A binder for this site on beta-ketoacyl-[acyl-carrier-protein] synthase III from Erysipelothrix faces a mixed chemical problem. A small nonpolar patch lies among arginines and lysines, whose hydrocarbon stems can be buried but whose charged tips need water or a polar partner. All structures and outcomes described here are computed, and none has been tested by experiment.

The target sequence is: MNTKIISTGSYVPQTVVSNKDYEKIMDTSDAWIVRRTGIKERRFESMSTVHMATKAAQEALKSLDVNTLDCIIVGTYTPDSFIPTVANQVRENLNVTRPIPSFDINAACSGFIYALQTANAYIRSKIYKRILVIGCDFNSRILNYEDRTSAILFGDGAGAVVVEAGETGIVDCIIGGESDTYETITLPNRTDRRAPFINRTIQEDAYFSMKGAEVFKYAVRVMNSSIQELLDRNNQSIDTIDAIIVHQANKRILESGARALNYDPSKLLSNVERYGNTSSGSVPILLDEANKQGLLKEGMRIILVAFGGGLTYGSVLIDW

The starting minibinder, of 63 residues, is: MSEEEKIKKELAEAEDDDEVYDAFAKLFLKITDSDVEEYLYDIFYEFDDFDGDVDDFLARFRR

Co-folded model of the target and the binder:
């Protein structure tokens, strides 16, 4: 018995932000951005993380009764509020009438894969029969638009899957983390307040921050090592993998990571050129696009892989 | 060959942006000396900020 993905859905906002739009507000160019990242456009949300997550969920559930859900899990590091969570508000927006558990997981850009593995554990232990898993981030509201090296990378979006027990599906999953000695990727807490009885430093507003070279090294290394460990544990070779869906960080990481694995980059699925880095949304958005395009057929063996701040990573082997 | 010589060789052989990033990927997987790795980070940041013909950037590695 395996955990099977029975449905997918996604949502990307309608507002398109081009590289030419960035030329108007910072010292950059379309050519420079494309050279560094392969990104031409990204999408900005005007409403909320909950709105995007709900839209992706509705699409994934369009042919299913929402009251068959036993659990909702949202991977995100950009919730609209810490309480209520995105997952609880999605449950409300879907009009679920059963009192099902609904919660968020923060594993940075690995959030969808961490949420998917949590659902896998629940399904395999027979605690729950059907789970909605969402990856969603609202990056555009936490960026430093004075930093041309990071702001240009990111967009907003959500993807969702519905999982249940099946004969095929998730074969194996590795999730893990590493110490971040360089503060490679950070987003500070912005809710710090003074309290009575004690004098302490209030953490000022701060933005998402990343160190590009350190991210590049980490991403390529952990993509390589986590996929190789996954293959070794299952007595597979890279040659048996029909598709790899990688966290859409930027084109350079995708292509160089694939070449370091000796995997043909033409077999990598990609949408980073159009959406940028949608963090926890990137893997499930691309999974949904591939599914709708008929690129994922029964019997294919596929890998999902993500990496992010913490430092975090995850890889999933799926018999589709 | 020394780890610094590996950097020079891989970058000298690159012919376009794709190959430069491939060289960085290979080197970051191989380099173990912390001083050499710090040098590789410096080169990466120089390339990342560079806005010109890749051949001009690579000239110093080709002699």
């Amino acid at each position: 018995m395996n955990t099977k993905i029975i449905s997918t859905g996604s949502y990307v906002p309608q507002t398109v932000v081009s590289n030419k739009d960035y030329e108007k507000i910072m010292d950059t160019s379309d050519a420079w951005i494309v050279r560094r990242t392969g990104i031409k456009e990204r999408r900005f949300e005007s409403m909320s993380t909950v709105h995007m997550a709900t839209k992706a969920a509705q699409e994934a559930l369009k042919s299913l009764d929402v009251n068959t859900l036993d659990c909702i899990i949202v991977g995100t590091y950009t919730p609209d509020s810490f309480i209520p969570t995105v997952a609880n508000q999605v449950r409300e927006n879907l009009n679920v009438t059963r009192p099902i558990p609904s919660f968020d997981i923060n594993a940075a850009c690995s959030g969808f894969i961490y949420a998917l593995q949590t659902a896998n554990a629940y399904i395999r232990s027979k605690i729950y029969k059907r789970i909605l898993v969402i990856g969603c981030d609202f990056n555009s509201r936490i960026l430093n638009y004075e930093d041309r090296t990071s702001a240009i990378l990111f967009g907003d979006g959500a993807g969702a899957v519905v999982v249940e027990a099946g004969e095929t599906g998730i074969v194996d999953c590795i999730i893990g983390g590493e110490s971040d000695t360089y503060e490679t990727i950070t987003l500070p807490n912005r809710t710090d307040r003074r309290a009575p009885f004690i004098n302490r430093t209030i953490q000022e507003d701060a933005y998402f921050s990343m160190k590009g070279a350190e991210v590049f090294k980490y991403a390529v290394r952990v993509m390589n090592s986590s996929i190789q460990e996954l293959l070794d544990r299952n007595n597979q070779s890279i040659d048996t993998i029909d598709a790899i869906i990688v966290h859409q960080a930027n084109k350079r990481i995708l292509e160089s990571g694939a070449r370091a694995l000796n995997y043909d980059p033409s077999k990598l699925l990609s949408n980073v050129e159009r959406y940028g880095n949608t963090s926890s949304g990137s893997v499930p958005i691309l999974l949904d696009e591939a599914n709708k395009q008929g690129l994922l057929k029964e019997g294919m063996r596929i890998i999902l892989v993500a990496f992010g701040g913490g430092l975090t990573y995850g890889s999933v082997l799926i018999d589709w | 060959m020394s780890e610094e010589e590996k950097i020079k060789k891989e970058l000298a052989e690159a012919e376009d942006d794709d190959e430069v990033y491939d060289a960085f990927a290979k080197l970051f997987l191989k380099i173990t000396d912390s001083d050499v790795e710090e040098y590789l980070y410096d080169i990466f940041y120089e390339f990342d900020d560079f806005d010109g013909d890749v051949d001009d950037f690579l000239a110093r590695f080709r002699r």

The binder's second and third helices gather hydrophobic side chains around target A213, F216 and V220, with carboxylates facing the basic rim. Each trial mutates the best binder so far, called the template, and is compared with it.

If the binder is given A25L and D51G, it is predicted to bind the target far worse. Binder A25, in helix 2, rests against target F216 and V220, while loop residue D51 only grazes target R35. The variant has no reliable pose. Leucine may overfill a space suited to a methyl group, although the glycine could also contribute.

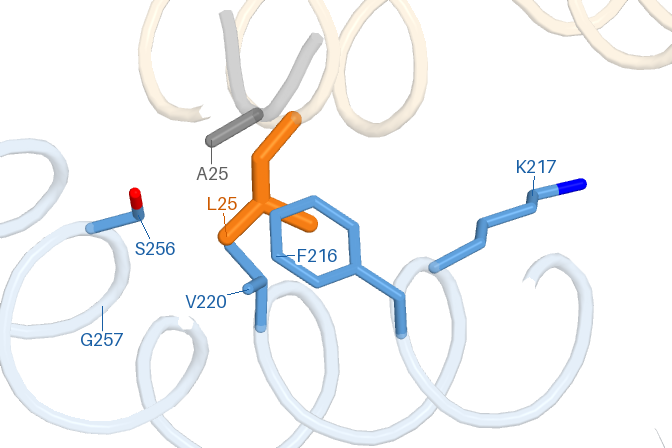
A25L near target F216, V220 and S256, with the old side chain gray, the new one orange and target residues blue. Dashes in these pictures mark polar contacts in a single prediction; the text counts only contacts that most of the models share.

With A25L and F44W, the modelled complex seems much more loosely bound. Binder F44, in helix 3, ordinarily covers target A213 and F216, so both mutations add bulk over the same patch. The binding geometry is again uncertain. Suspicion falls on the shared leucine, but tryptophan is not thereby cleared.

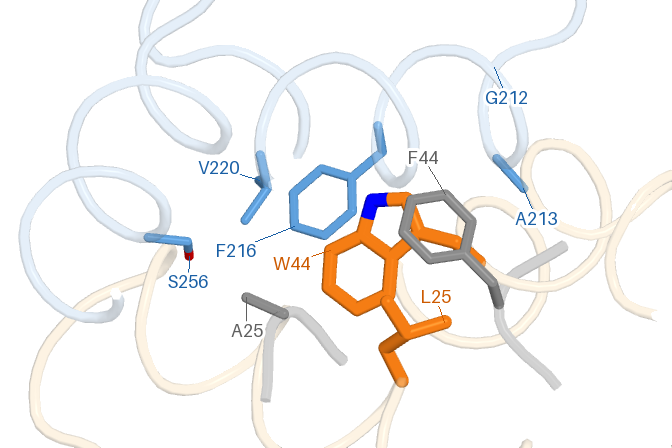
F44W and A25L beside target A213, F216 and V220.

Where D18E, Y41L and F44Y are made, the binder's predicted affinity climbs. In helix 2, the longer E18 forms a salt bridge with target R259, whereas D18 paired with target R252. In helix 3, L41 still lies against target A213, E214 and K217, and Y44 against A213 and F216. Binder F24 and L29 also gain packing on target F216 and V220, respectively. This suggests a closer fit, though no single mutation can be credited. All three enter the template.

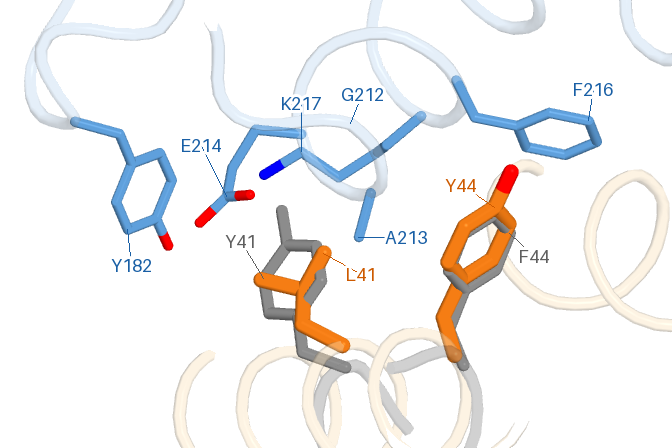
Y41L and F44Y with target A213, E214, F216 and K217.

What Y21A, E38R and L41H do is sharply reduce predicted binding. Removing the ring at binder position 21, in helix 2, preserves contact with target R252 but gives up F216, which binder F24 also leaves. H41 hydrogen-bonds to target E214, and R38 finds no lasting partner where E38 brushed target Y182. The new hydrogen bond probably cannot repay the lost aromatic packing.

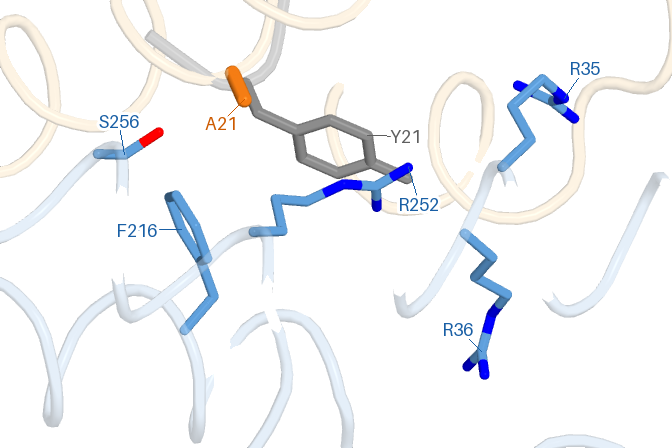
Y21A among target R36, F216 and R252.

Owing to E37H, F47Y and D51P, the complex is expected to weaken greatly. Binder E37, in helix 3, pairs with target K217 and R221, whereas F47 and D51 only skim the region of target R35. No dependable pose emerges. A mostly neutral histidine would forfeit those salt bridges, which is a plausible cause, though proline might also distort the loop.

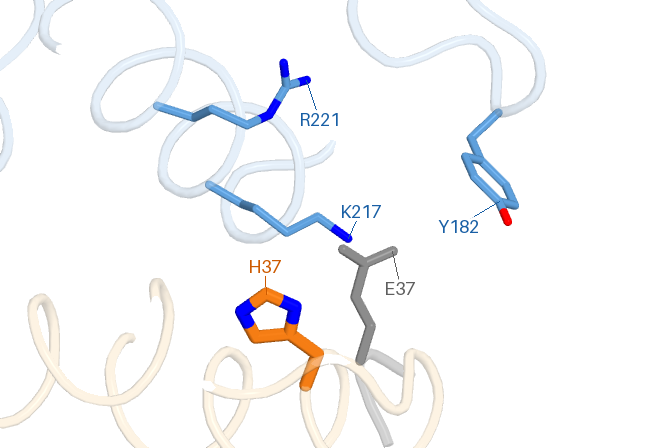
E37H with target Y182, K217 and R221.

If the binder receives Y21Q, A25F and E37Y, it is expected to bind much less well. The model shifts to a different pose, in which F25 lies on target S256, R259 and A260, away from the F216 and V220 that alanine covered. Q21 merely brushes target R259, and Y37 meets target F216 and K217 without the former salt bridges. As with leucine, extra bulk at position 25 may prevent the original seating.

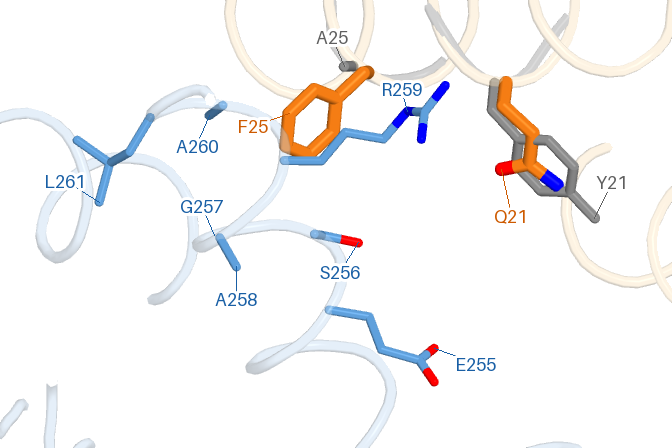
A25F and Y21Q with target S256, R259 and A260.

With L41M, Y45D and D51K, the computed complex seems more loosely bound. M41 keeps leucine's partners. Binder Y45, in helix 3, packed against target A213 and E214 and hydrogen-bonded to the latter, but D45 offers only a hydrogen bond to the A213 backbone. K51 reaches target W32 while bringing positive charge near target R148. Lost ring packing and charge repulsion could each explain the decline.

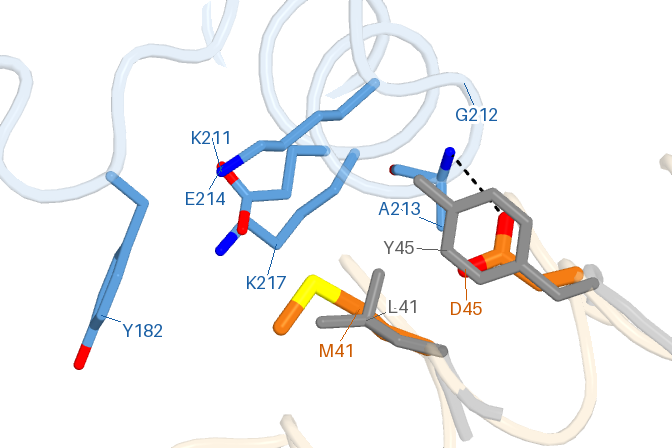
L41M and Y45D beside target A213, E214 and K217.

Where E18V, F24R and Y44I are introduced, predicted affinity falls steeply. In the template, E18 pairs with target R259, and F24 and Y44 both touch target F216. The variant cannot be placed with confidence. It removes an acid and two aromatic rings while adding positive charge near a basic surface, and any of these changes might be costly.

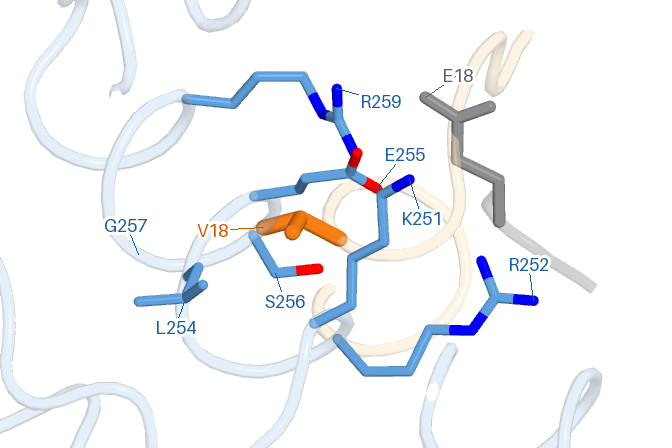
E18V near target R252, E255 and R259.

The effect of D22L and D48K is to reduce modelled binding severely. Binder D22, in helix 2, hydrogen-bonds to target S256 and pairs with R259, while D48, in helix 3, pairs with target R36. The new contacts are unresolved, but leucine cannot reproduce those polar interactions, and lysine would presumably be repelled by the arginine.

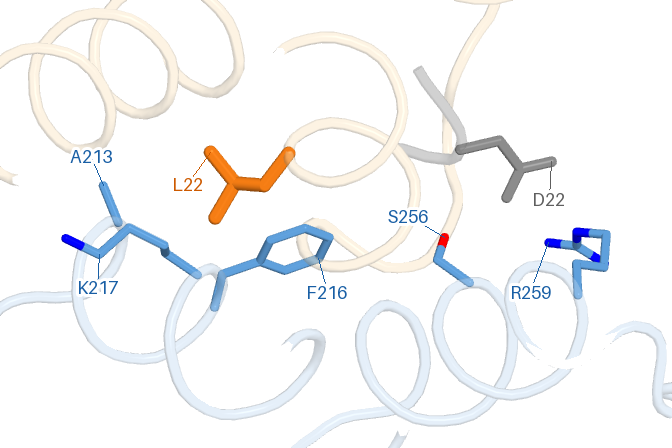
D22L with target S256 and R259.

Owing to Y44M and F47E, the predicted complex weakens markedly. Binder Y44 covers target A213 and F216, whereas F47 has only marginal contact with target R35. With no trustworthy pose to inspect, one inference is that methionine, like isoleucine, replaces a flat ring poorly. F47E might also disturb the binder's own packing.

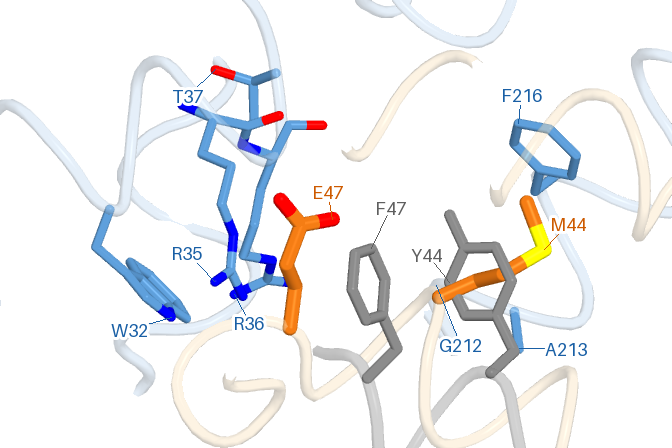
Y44M and F47E with target R35, R36, A213 and F216.

If the binder is given E18K, D22E and F50M, the prediction is for far poorer binding. Binder E18 and D22 both engage target R259, while loop residue F50 scarcely reaches target R35. The variant has no well-defined placement. Lysine reverses one charge beside R259, and the longer glutamate may misalign the hydrogen bond that D22 makes to target S256.

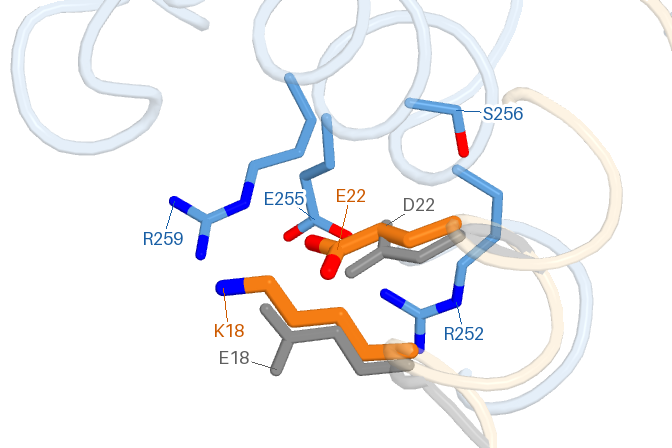
D22E and E18K near target E255, S256 and R259.

With Y21I, E37D and D48W, the modelled complex seems far less tightly bound. These mutations remove a ring from target F216 and R252, shorten the acid serving target K217 and R221, and put a bulky indole in place of the partner of target R36. Shape and reach may both suffer, but the pose is too uncertain to distinguish them.

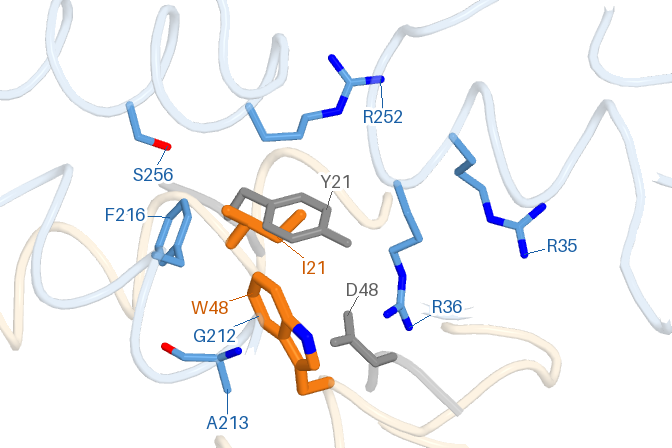
Y21I and D48W among target R36, F216 and R252.

Where E18Q, D22F and D48E are made, computed affinity drops a long way. No credible binding arrangement is found. D48E retains the charge facing target R36, whereas the other mutations eliminate both carboxylates paired with target R259, so their loss seems the likelier explanation.

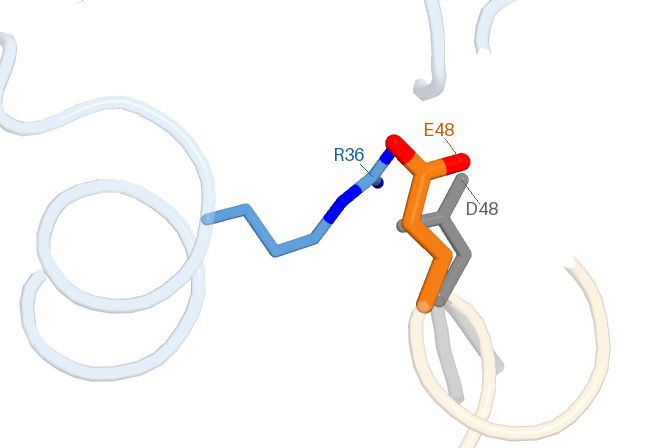
D48E beside target R36.

What F24E and F28P do is cut predicted binding drastically. Both binder phenylalanines project from helix 2 onto target F216, and F28 also lies along target K217. The variant's position remains undetermined. Glutamate would bring charge into a nonpolar contact, and proline, lacking a backbone amide hydrogen, probably disrupts the helix.

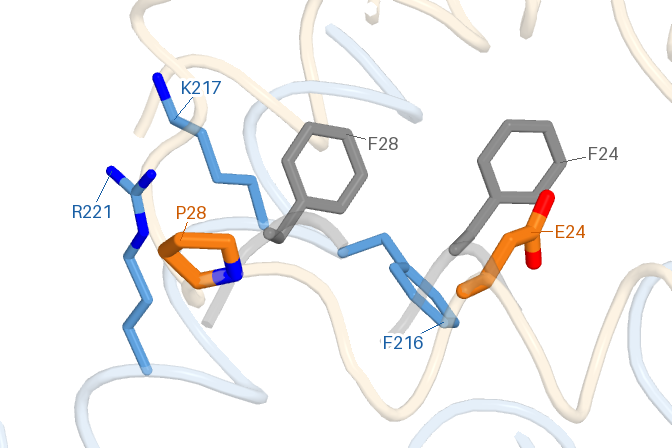
F28P and F24E with target F216, K217 and R221.

Owing to K8Y and D48A, the complex is predicted to strengthen. Binder position 8, in helix 1, makes no persistent target contact before or after. At position 48, the salt bridge to target R36 gives way to a backbone hydrogen bond, and that arginine gains a hydrogen bond from binder Y21 and packing from F47. A small side chain may let it settle closer, although an indirect effect of K8Y cannot be excluded. Both mutations join the template.

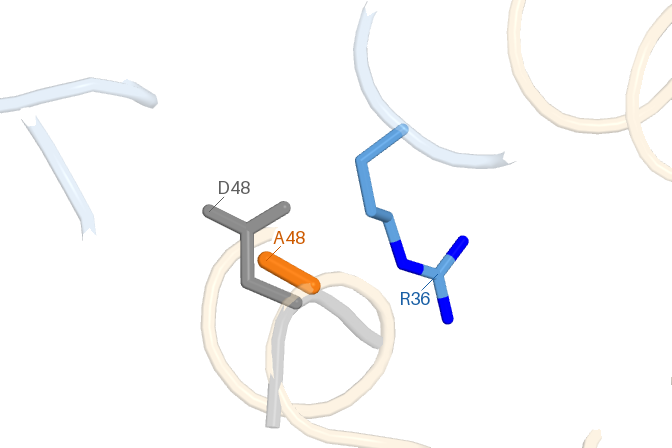
D48A beside target R36.

If the binder is given E18V, L29A and L41F, it is predicted to bind worse. F41 extends leucine's contacts to target Y182 and K217, but V18 loses the salt bridge to target R259. In helix 2, A29 no longer reaches target V220, R221 or N224, and binder F24 parts from target F216. These losses apparently outweigh any benefit of the ring, and the template is retained.

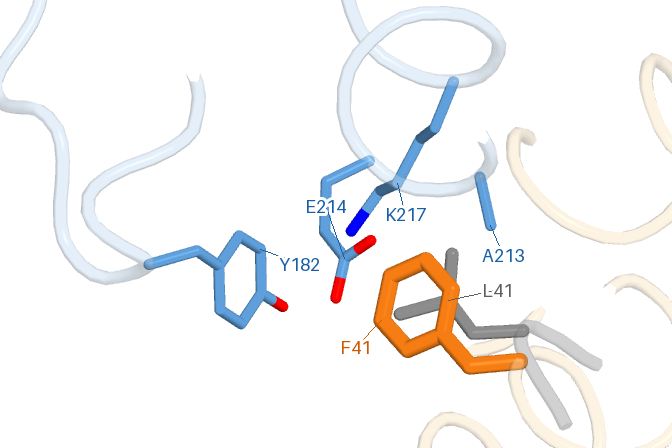
L41F with target Y182, A213, E214 and K217.

The best design overall carries K8Y, D18E, Y41L, F44Y and D48A, and its interface is confidently predicted. Its sequence is: MSEEEKIYKELAEAEDDEEVYDAFAKLFLKITDSDVEEYLLDIYYEFADFDGDVDDFLARFRR

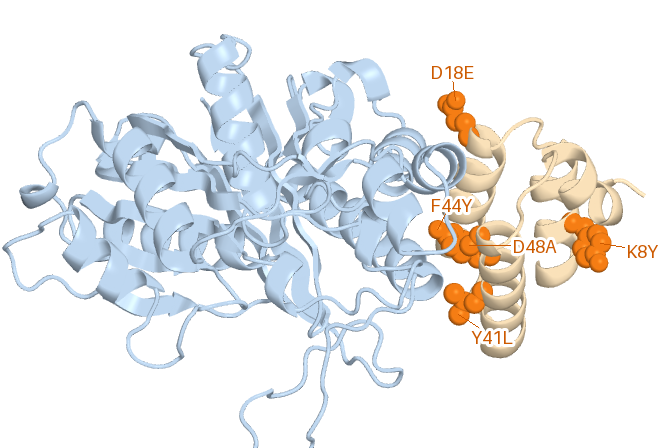
The final complex, with the target pale blue, the binder pale orange and side chains that differ from the start as orange spheres.

The predictions favor a binder that surrounds target F216 with aromatic rings, supplied by Y21, F24, F28 and Y44, and keeps a small alanine at position 25. Binder L29 extends this nonpolar surface toward target V220, while L41 and Y45 cover target A213 and E214, the tyrosine adding hydrogen bonds. At the rim, they favor well-placed acids: binder E18 and D22 at target R259, and E37 at target K217 and R221. Binder D17 also pairs with target R35, but is never varied. Not every arginine needs a carboxylate, since target R36 is accommodated by binder Y21, F47 and the backbone around a small A48.

Because the mutations always come in groups, these preferences remain inferences. Taken together, the predictions argue against enlarging binder position 25, stripping the rings around target F216, truncating binder L29, placing proline in a contact helix, or putting neutral or positive side chains in place of the acids that face target K217, R221 and R259.